Designing a nanobody against a TetR/AcrR family regulator

The surface this nanobody covers is a largely helical, hydrophobic patch near the N-terminus of a TetR/AcrR family transcriptional regulator from Bacillales, with a short loop and several charged side chains along its border. Nothing here rests on binding measurements; every structure and every effect is a prediction.

Target sequence: MSLYEKLPSDFLIQFYYEVKKMISKGLVSKNMYYELGLIIASASRRGILMDKPKDFEQHIVHEVLMELSN

Starting nanobody: QVQLVESGGGLVQAGGSLRLSCAASGNIDSFRIMGWYRQTPGSQRELVATILASDFSNAGNTNYVDSVKGRFTISGDNAKNTVYLQMSSLKPEDTAVYYCNLLLVDYSRAGLYYYWGQGTQVTVSS

Predicted structure:
Amino acid sequence: MSLYEKLPSDFLIQFYYEVKKMISKGLVSKNMYYELGLIIASASRRGILMDKPKDFEQHIVHEVLMELSN
Amino acid sequence: QVQLVESGGGLVQAGGSLRLSCAASGNIDSFRIMGWYRQTPGSQRELVATILASDFSNAGNTNYVDSVKGRFTISGDNAKNTVYLQMSSLKPEDTAVYYCNLLLVDYSRAGLYYYWGQGTQVTVSS
Repeated sequence: MSLYEKLPSDFLIQFYYEVKKMISKGLVSKNMYYELGLIIASASRRGILMDKPKDFEQHIVHEVLMELSN
Repeated sequence: QVQLVESGGGLVQAGGSLRLSCAASGNIDSFRIMGWYRQTPGSQRELVATILASDFSNAGNTNYVDSVKGRFTISGDNAKNTVYLQMSSLKPEDTAVYYCNLLLVDYSRAGLYYYWGQGTQVTVSS
């Protein structure tokens, strides 16, 4: 169970928006997209839908995409 | 590189109090979530209390597991990069290793990182 699964939903949402803000400033990395995928997957399991960035699949590894499919 | 050092654990009788501290070293800049987790042998680490470290002045930015509400208080000191867990009315079921956690948006590396402390034992005797 990832750390994001243990966070309260409102904290997870705040963290997601901070990552979106970083992307809007052009501050991106493979680590960031990997962790963002885990955040979105955790939120999805709780019924919280988080928009993927337009370039998300270009930067994400196969394992994270499989995690999101669950 | 961030390191977290917990202190303040120990042996205490039921009904007693302890204060845990977690000092973060290194370059911490911007949005972060800090928290306390606990673990007993054979179980996963469980959230105890968490706080948005960018706003220690707002008690509404805290969260607690139900079993500790009204007994434990998480707080922080941004100037010292330190979070605290004030534990009161301790029960034997609070016995565990307590871990500090930091979840960080690192603008300088454009990344998300999380760090764990080494853990501090809390033992509550009846």

Residues are numbered sequentially along each chain, without an antibody numbering scheme. Every change is made in the nanobody, whose binding loops are CDR1, CDR2 and CDR3. Each round is built on and compared with the working design, the best one so far.

Round 1. A110D changes a CDR3 alanine that rests against target L27 and V28 and forms a backbone hydrogen bond to S29. In simulations of the complex, the variant is predicted to bind far less favorably than the working design. No reliable binding position emerges. A short, charged side chain probably pays dearly for shedding water beside these hydrophobic residues.

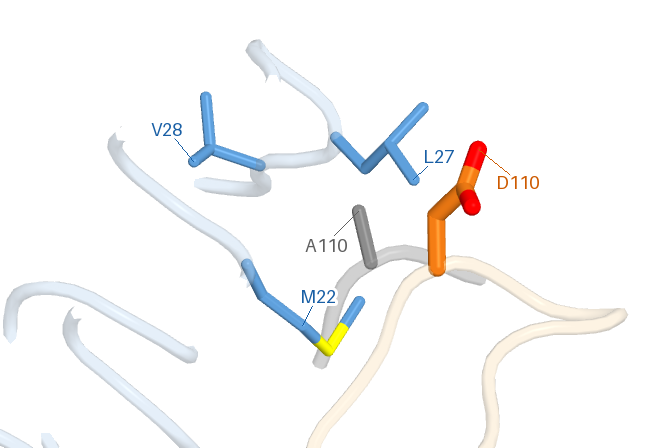
A110D beside target M22, L27 and V28, with the old side chain gray, the new one orange and target residues blue. Only one of the repeated predictions is pictured each time, with dashes for its possible hydrogen bonds; the text goes by what most predictions agree on, which may be fewer bonds.

Round 2. L112R replaces a CDR3 leucine nestled among target F15, V19, M32 and E35, its backbone hydrogen-bonded to N31. The change is predicted to be strongly unfavorable for binding, and the complex cannot be modelled with confidence. Although E35 offers an opposite charge, the pocket is mostly nonpolar and likely suits neither arginine's length nor its charge.

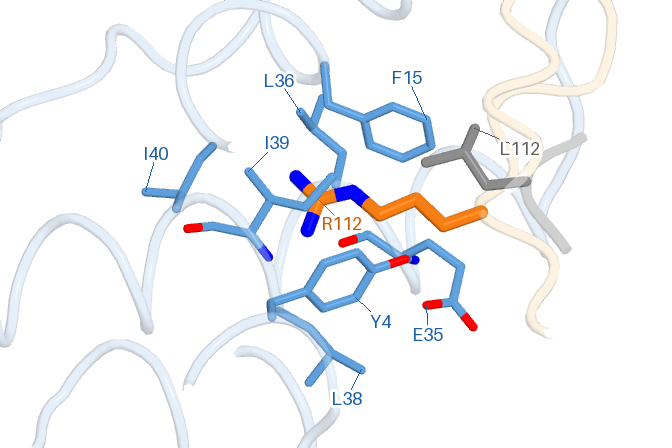
L112R laid onto the earlier pose, near target F15, E35, L36 and I39.

Round 3. F31W enlarges a CDR1 ring lying against target F15 and E18. At first look, the model suggests that this hurts binding. Tryptophan keeps both neighbors and also reaches Q14, so the contacts do not explain the loss. Touching more of the target need not mean fitting it better.

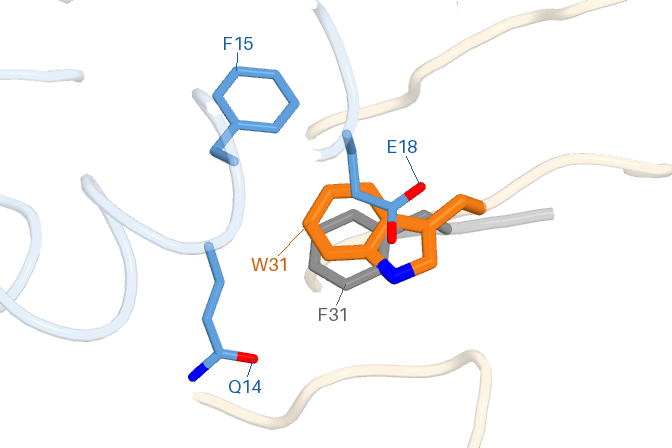
F31W with target Q14, F15 and E18.

Round 4. V105H/Y113H alters two CDR3 residues: V105 sits against target F15, E18 and M22, while Y113 only grazes N31. The simulated variant is expected to bind much less favorably, with no dependable placement on the target. A polar ring may fit poorly between F15 and M22, but the two changes cannot be separated.

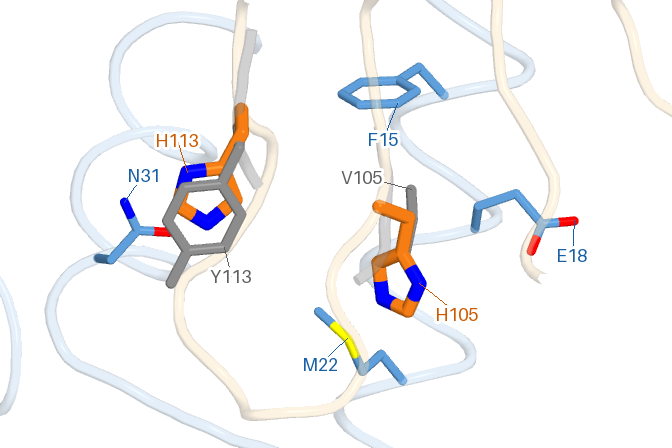
V105H/Y113H superimposed on the earlier pose, with target F15, E18, M22 and N31.

Round 5. I51M/A110E/Y114H changes CDR2's I51, which brushes target F11, along with CDR3's A110, beside L27 and V28, and Y114, against L3. The combination is predicted to be unfavorable. H114 keeps L3 and gains hydrogen bonds to Y4 and E35, while M51 still just brushes F11. However, E110 loses V28, and the nanobody's L103 loses target L3. The new polar bonds may not repay the lost hydrophobic packing.

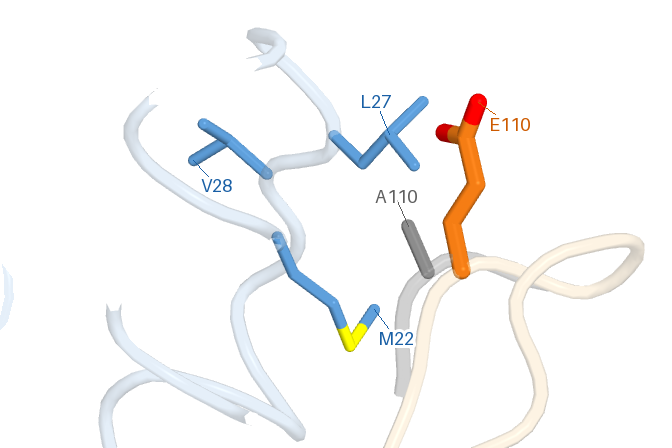
A110E with target M22, L27 and V28.

Round 6. L103F/L112G changes two CDR3 leucines, the first against target L3, Y4 and F15, the second in the pocket by V19 and M32. The calculation predicts much weaker binding and yields no trustworthy pose. Phenylalanine may crowd one site while glycine leaves the other empty, and either could be enough.

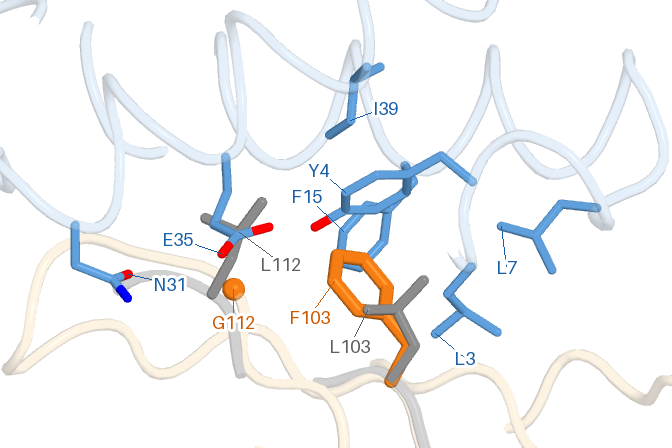
L103F/L112G laid onto the earlier pose, near target L3, Y4, F15 and E35.

Round 7. V105Y puts a large ring where the CDR3 valine meets target F15, E18 and M22. In simulation, this variant is predicted to bind far less favorably. Tyrosine touches M22 and M32 but leaves F15 and E18, and the nanobody's Y107 loses its hydrogen bond to E18 and its packing with M22 and L27. The ring seems too bulky, disturbing the loop around it.

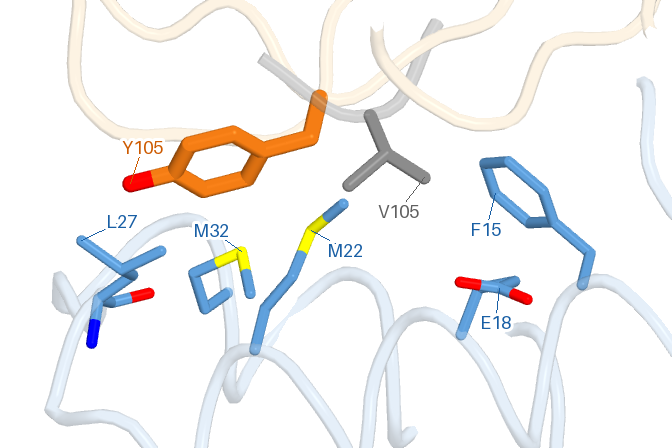
V105Y among target F15, E18, M22, L27 and M32.

Round 8. I33L/G111K/L112T changes CDR1's I33, which contacts target L7, F11 and F15, and two CDR3 residues: G111, skimming M22, S29, N31 and M32, and the pocket leucine L112. The set is predicted to be very unfavorable, and its placement is uncertain. Lysine may lack room where glycine lay, and threonine is probably too small and polar for the pocket.

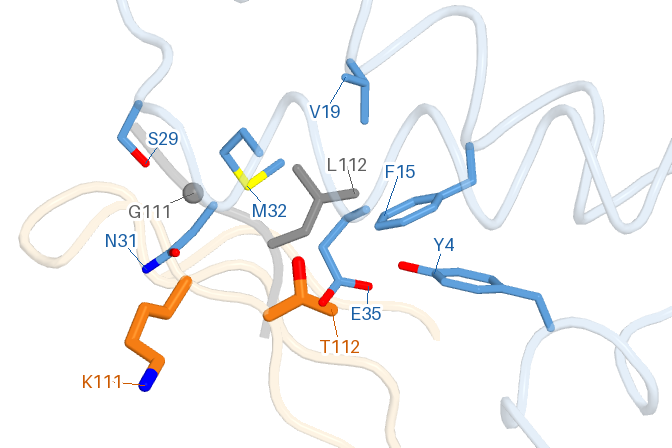
G111K and L112T near target F15, V19, S29, N31, M32 and E35.

Round 9. I33G/L103I/R109G alters I33 and L103, which both lean on target F15, and CDR3's R109, which has no lasting target contact. Modelled binding appears to suffer badly, and no convincing complex forms. Removing I33's side chain likely leaves a hydrophobic gap, though the reshaped residue 103 or a floppier CDR3 could also contribute.

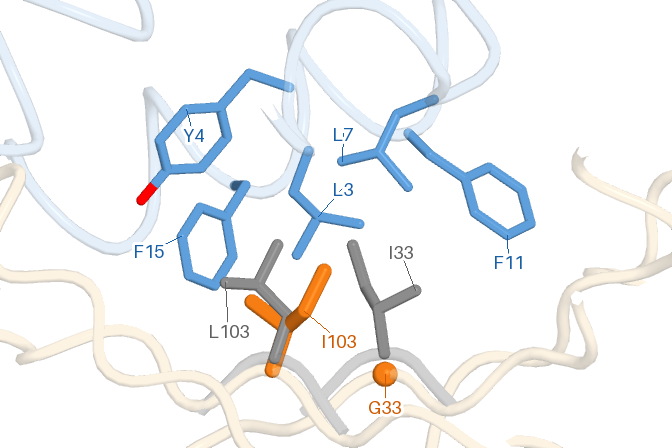
I33G and L103I superimposed on the earlier pose, with target L3, Y4, L7, F11 and F15.

Round 10. Y107E replaces a CDR3 tyrosine that hydrogen-bonds to target E18 and lies against M22 and L27. The simulated variant is expected to bind about as favorably as the working design. Glutamate keeps M22 and L27 and trades the hydrogen bond for a salt bridge with target K25, plausibly an even exchange. The change is not carried forward, so the working design is still the starting sequence.

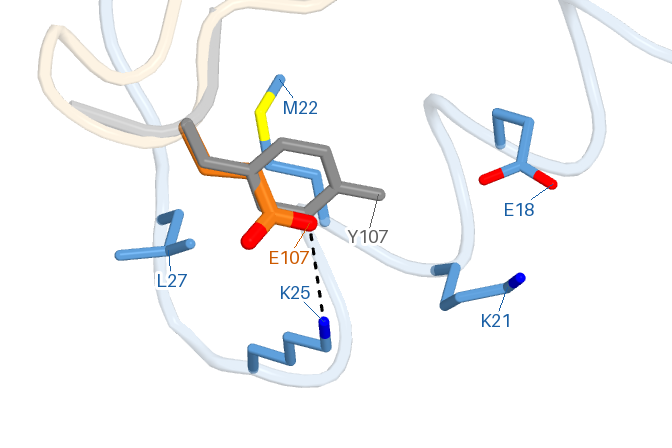
Y107E with target E18, K21, M22, K25 and L27.

Round 11. I33Y/N101G changes the isoleucine against target L7, F11 and F15 and a CDR3 asparagine touching L3. The pair is predicted to be highly unfavorable, leaving no well-defined pose. Tyrosine may overfill the space by the target's phenylalanines, while glycine may remove support for L3.

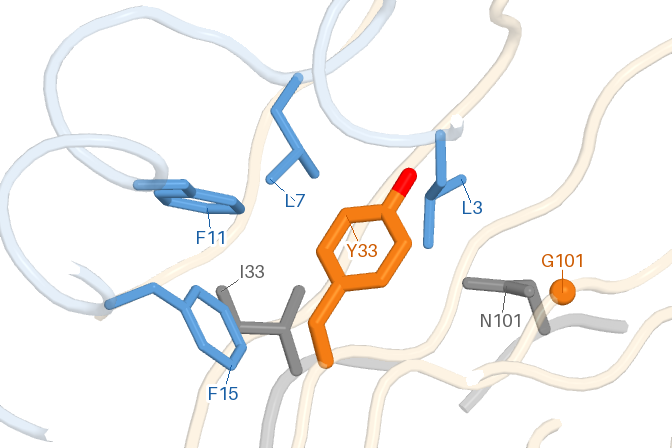
I33Y/N101G near target L3, L7, F11 and F15.

Round 12. N58P/L104V/A110G changes CDR2's N58, which makes no stable contact, CDR3's L104, which grazes target F15, and A110, beside L27 and V28. The model suggests a large loss of binding. Positions 58 and 104 meet the target much as before. G110 keeps its backbone bond to S29 but loses L27 and V28, and the nanobody's T50 loses target P8. Lost packing and added flexibility at 110 are plausible causes, though not isolated.

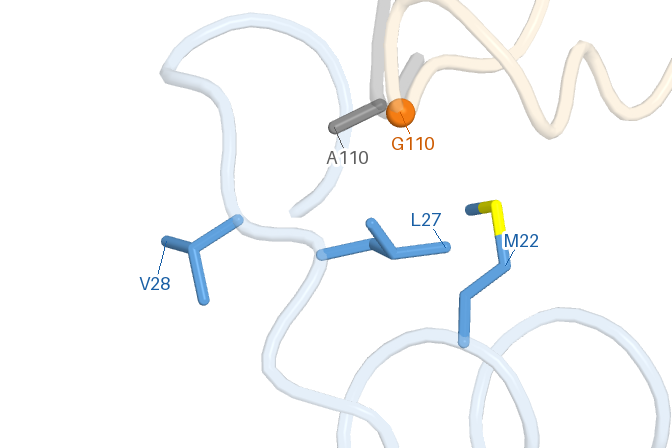
A110G beside target M22, L27 and V28.

Round 13. L52G/L103P/R109Q replaces CDR2's L52, resting on target F11, L103, against L3, Y4 and F15, and the noncontacting R109. In simulations the variant is predicted to bind far less favorably and cannot be placed reliably. Glycine would uncover part of F11, and proline, lacking a backbone NH, could distort the strand leading into CDR3.

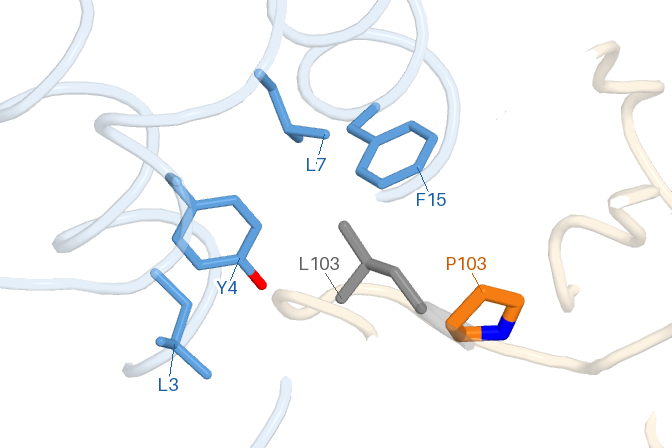
L103P with target L3, Y4, L7 and F15.

Round 14. L103S/R109G/L112R changes both CDR3 leucines that touch target F15, together with R109, which has no steady partner. This is predicted to be strongly unfavorable, with no credible bound structure. L112R alone had that effect in round 2, so we learn little about serine at 103 or glycine at 109.

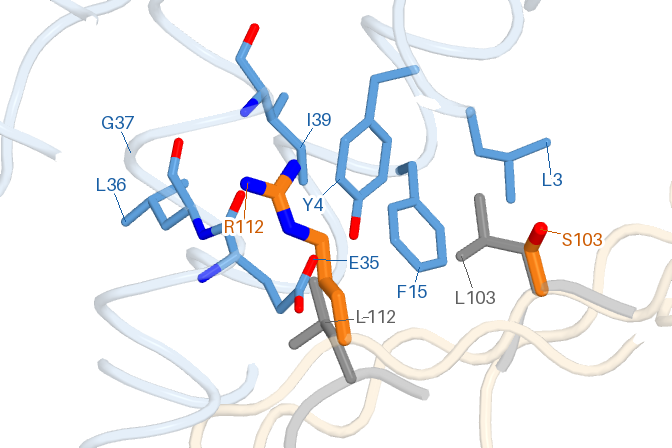
L103S and L112R laid onto the earlier pose, near target L3, Y4, F15, E35 and I39.

Round 15. I33F/L103M/D106N changes I33 and L103, both against target F15, and CDR3's D106, in faint contact with M22. The calculation predicts much poorer binding and gives no firm pose. Both replacements near F15 are hydrophobic, which hints that shape matters as well, although D106N may share the blame.

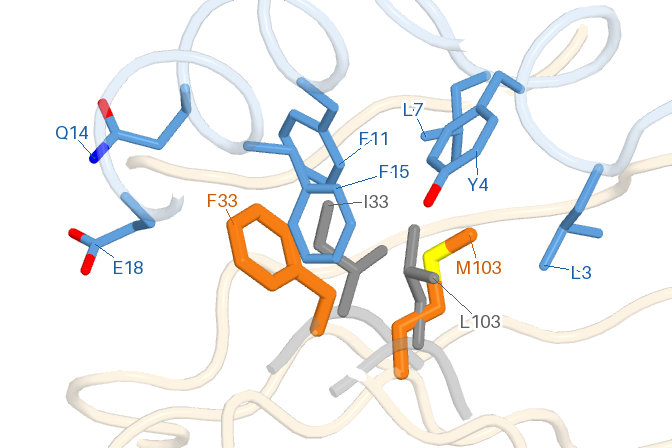
I33F and L103M near target L3, Y4, L7, F11 and F15.

Round 16. L103V/G111W shortens the leucine against target L3, Y4 and F15 and enlarges the glycine skimming M22, S29, N31 and M32. The simulated variant is expected to bind much less favorably, and its position remains unresolved. Valine may fall short of its neighbors, and tryptophan probably cannot fit where the backbone runs so near the target.

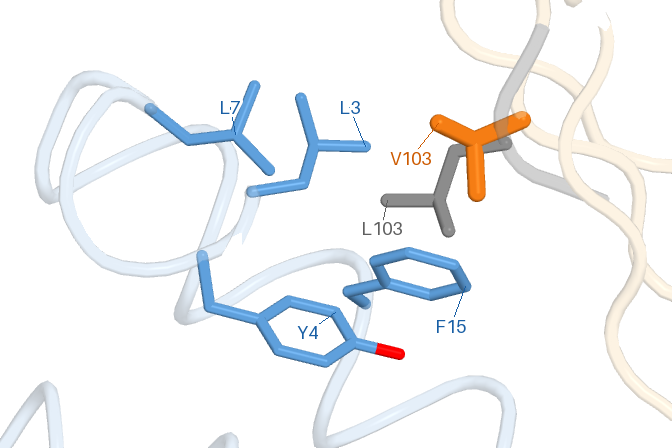
L103V with target L3, Y4, L7 and F15.

Round 17. S54K/A110P changes a CDR2 serine with no regular target contact and the alanine beside target L27, V28 and S29. The pair is predicted to be favorable, and both changes enter the working design. P110 keeps alanine's contacts, while K54 has no steady partner in this model. Proline may stiffen the loop while staying nonpolar, unlike aspartate, glutamate or glycine, but neither change is tested alone.

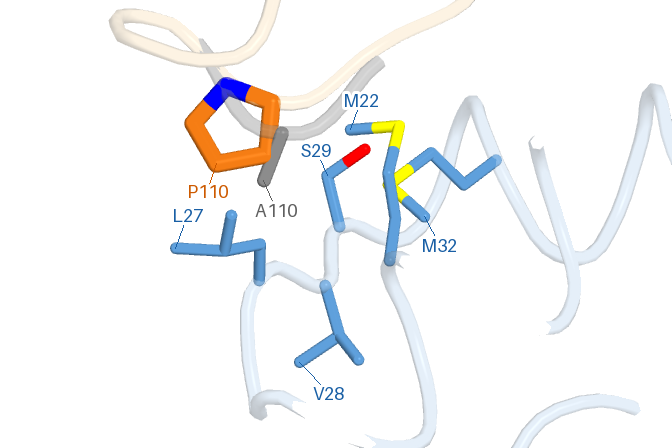
A110P with target M22, L27, V28, S29 and M32.

Round 18. L112I reshapes the pocket residue, which now contacts target F15, V19 and E35 and bonds through its backbone to N31. The model suggests that this helps binding, and it is kept. Isoleucine retains the packing but loses the N31 bond, and the nanobody's P110 loses V28 and its bond to S29. These contacts do not explain the gain; perhaps branching nearer the backbone suits the site while preserving leucine's size and hydrophobicity.

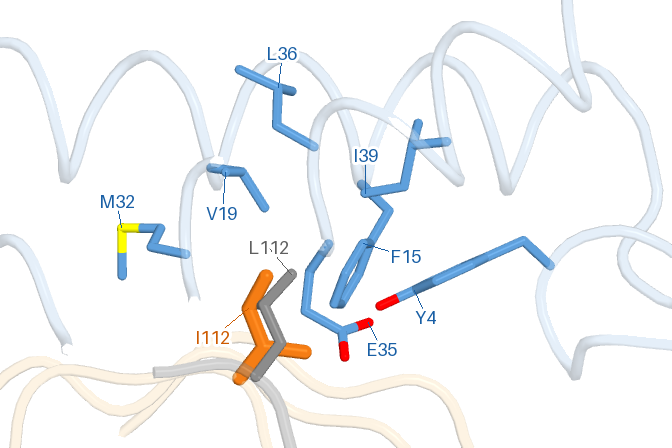
L112I among target F15, V19, M32, E35, L36 and I39.

Round 19. S30G/F56P/V105L changes S30 in CDR1 and F56 in CDR2, neither in steady contact, and the valine against target F15, E18 and M22. In simulations the variant is predicted to bind more favorably, and all three changes are kept. G30 and P56 remain without steady contacts, while L105 adds V19. The backbone bonds from P110 to S29 and I112 to N31 return, and framework N63 reaches F11, although Y107 loses its E18 bond and P110 loses L27. Leucine may fill space without a ring's bulk, but the credit belongs to the set.

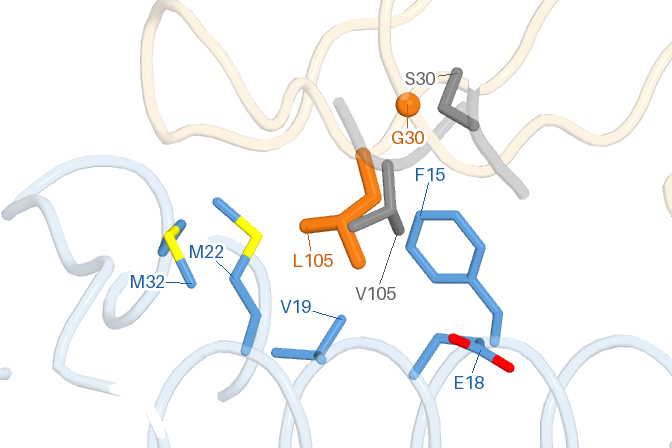
V105L and S30G, with target F15, E18, V19, M22 and M32.

The best design overall carries S30G/S54K/F56P/V105L/A110P/L112I and is predicted to bind far better than the start, with a confidently modelled interface. In this final model, P110 rests on target M22, and K54 forms a salt bridge with E18 while lying near the like-charged K21.

Final nanobody: QVQLVESGGGLVQAGGSLRLSCAASGNIDGFRIMGWYRQTPGSQRELVATILAKDPSNAGNTNYVDSVKGRFTISGDNAKNTVYLQMSSLKPEDTAVYYCNLLLLDYSRPGIYYYWGQGTQVTVSS

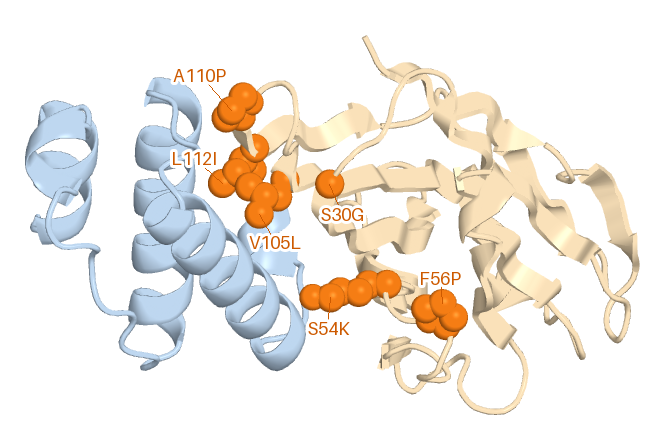
The whole final complex, with the target pale blue, the nanobody pale orange and side chains that differ from the start as orange spheres.

What the predictions favor on this target is closely fitted hydrophobic cover of F15 and its neighbors. In the nanobody, that means isoleucine at 112, a medium aliphatic side chain such as leucine at 105, and phenylalanine over tryptophan at 31. I33, L103 and G111 are best left in place, though they were only ever changed alongside other residues. Position 110 seems to suit a compact nonpolar residue, with its backbone bonded to target S29, while 107 accepts tyrosine or glutamate. Framework residues Y37, R45, L47 and W116 cover target L3, K6 and P8, but their preferences are untested.

The predictions argue against charge at 110 or 112, rings at 105, and trimming packed side chains to glycine. They also caution against chasing extra contacts or hydrogen bonds at the expense of the hydrophobic fit.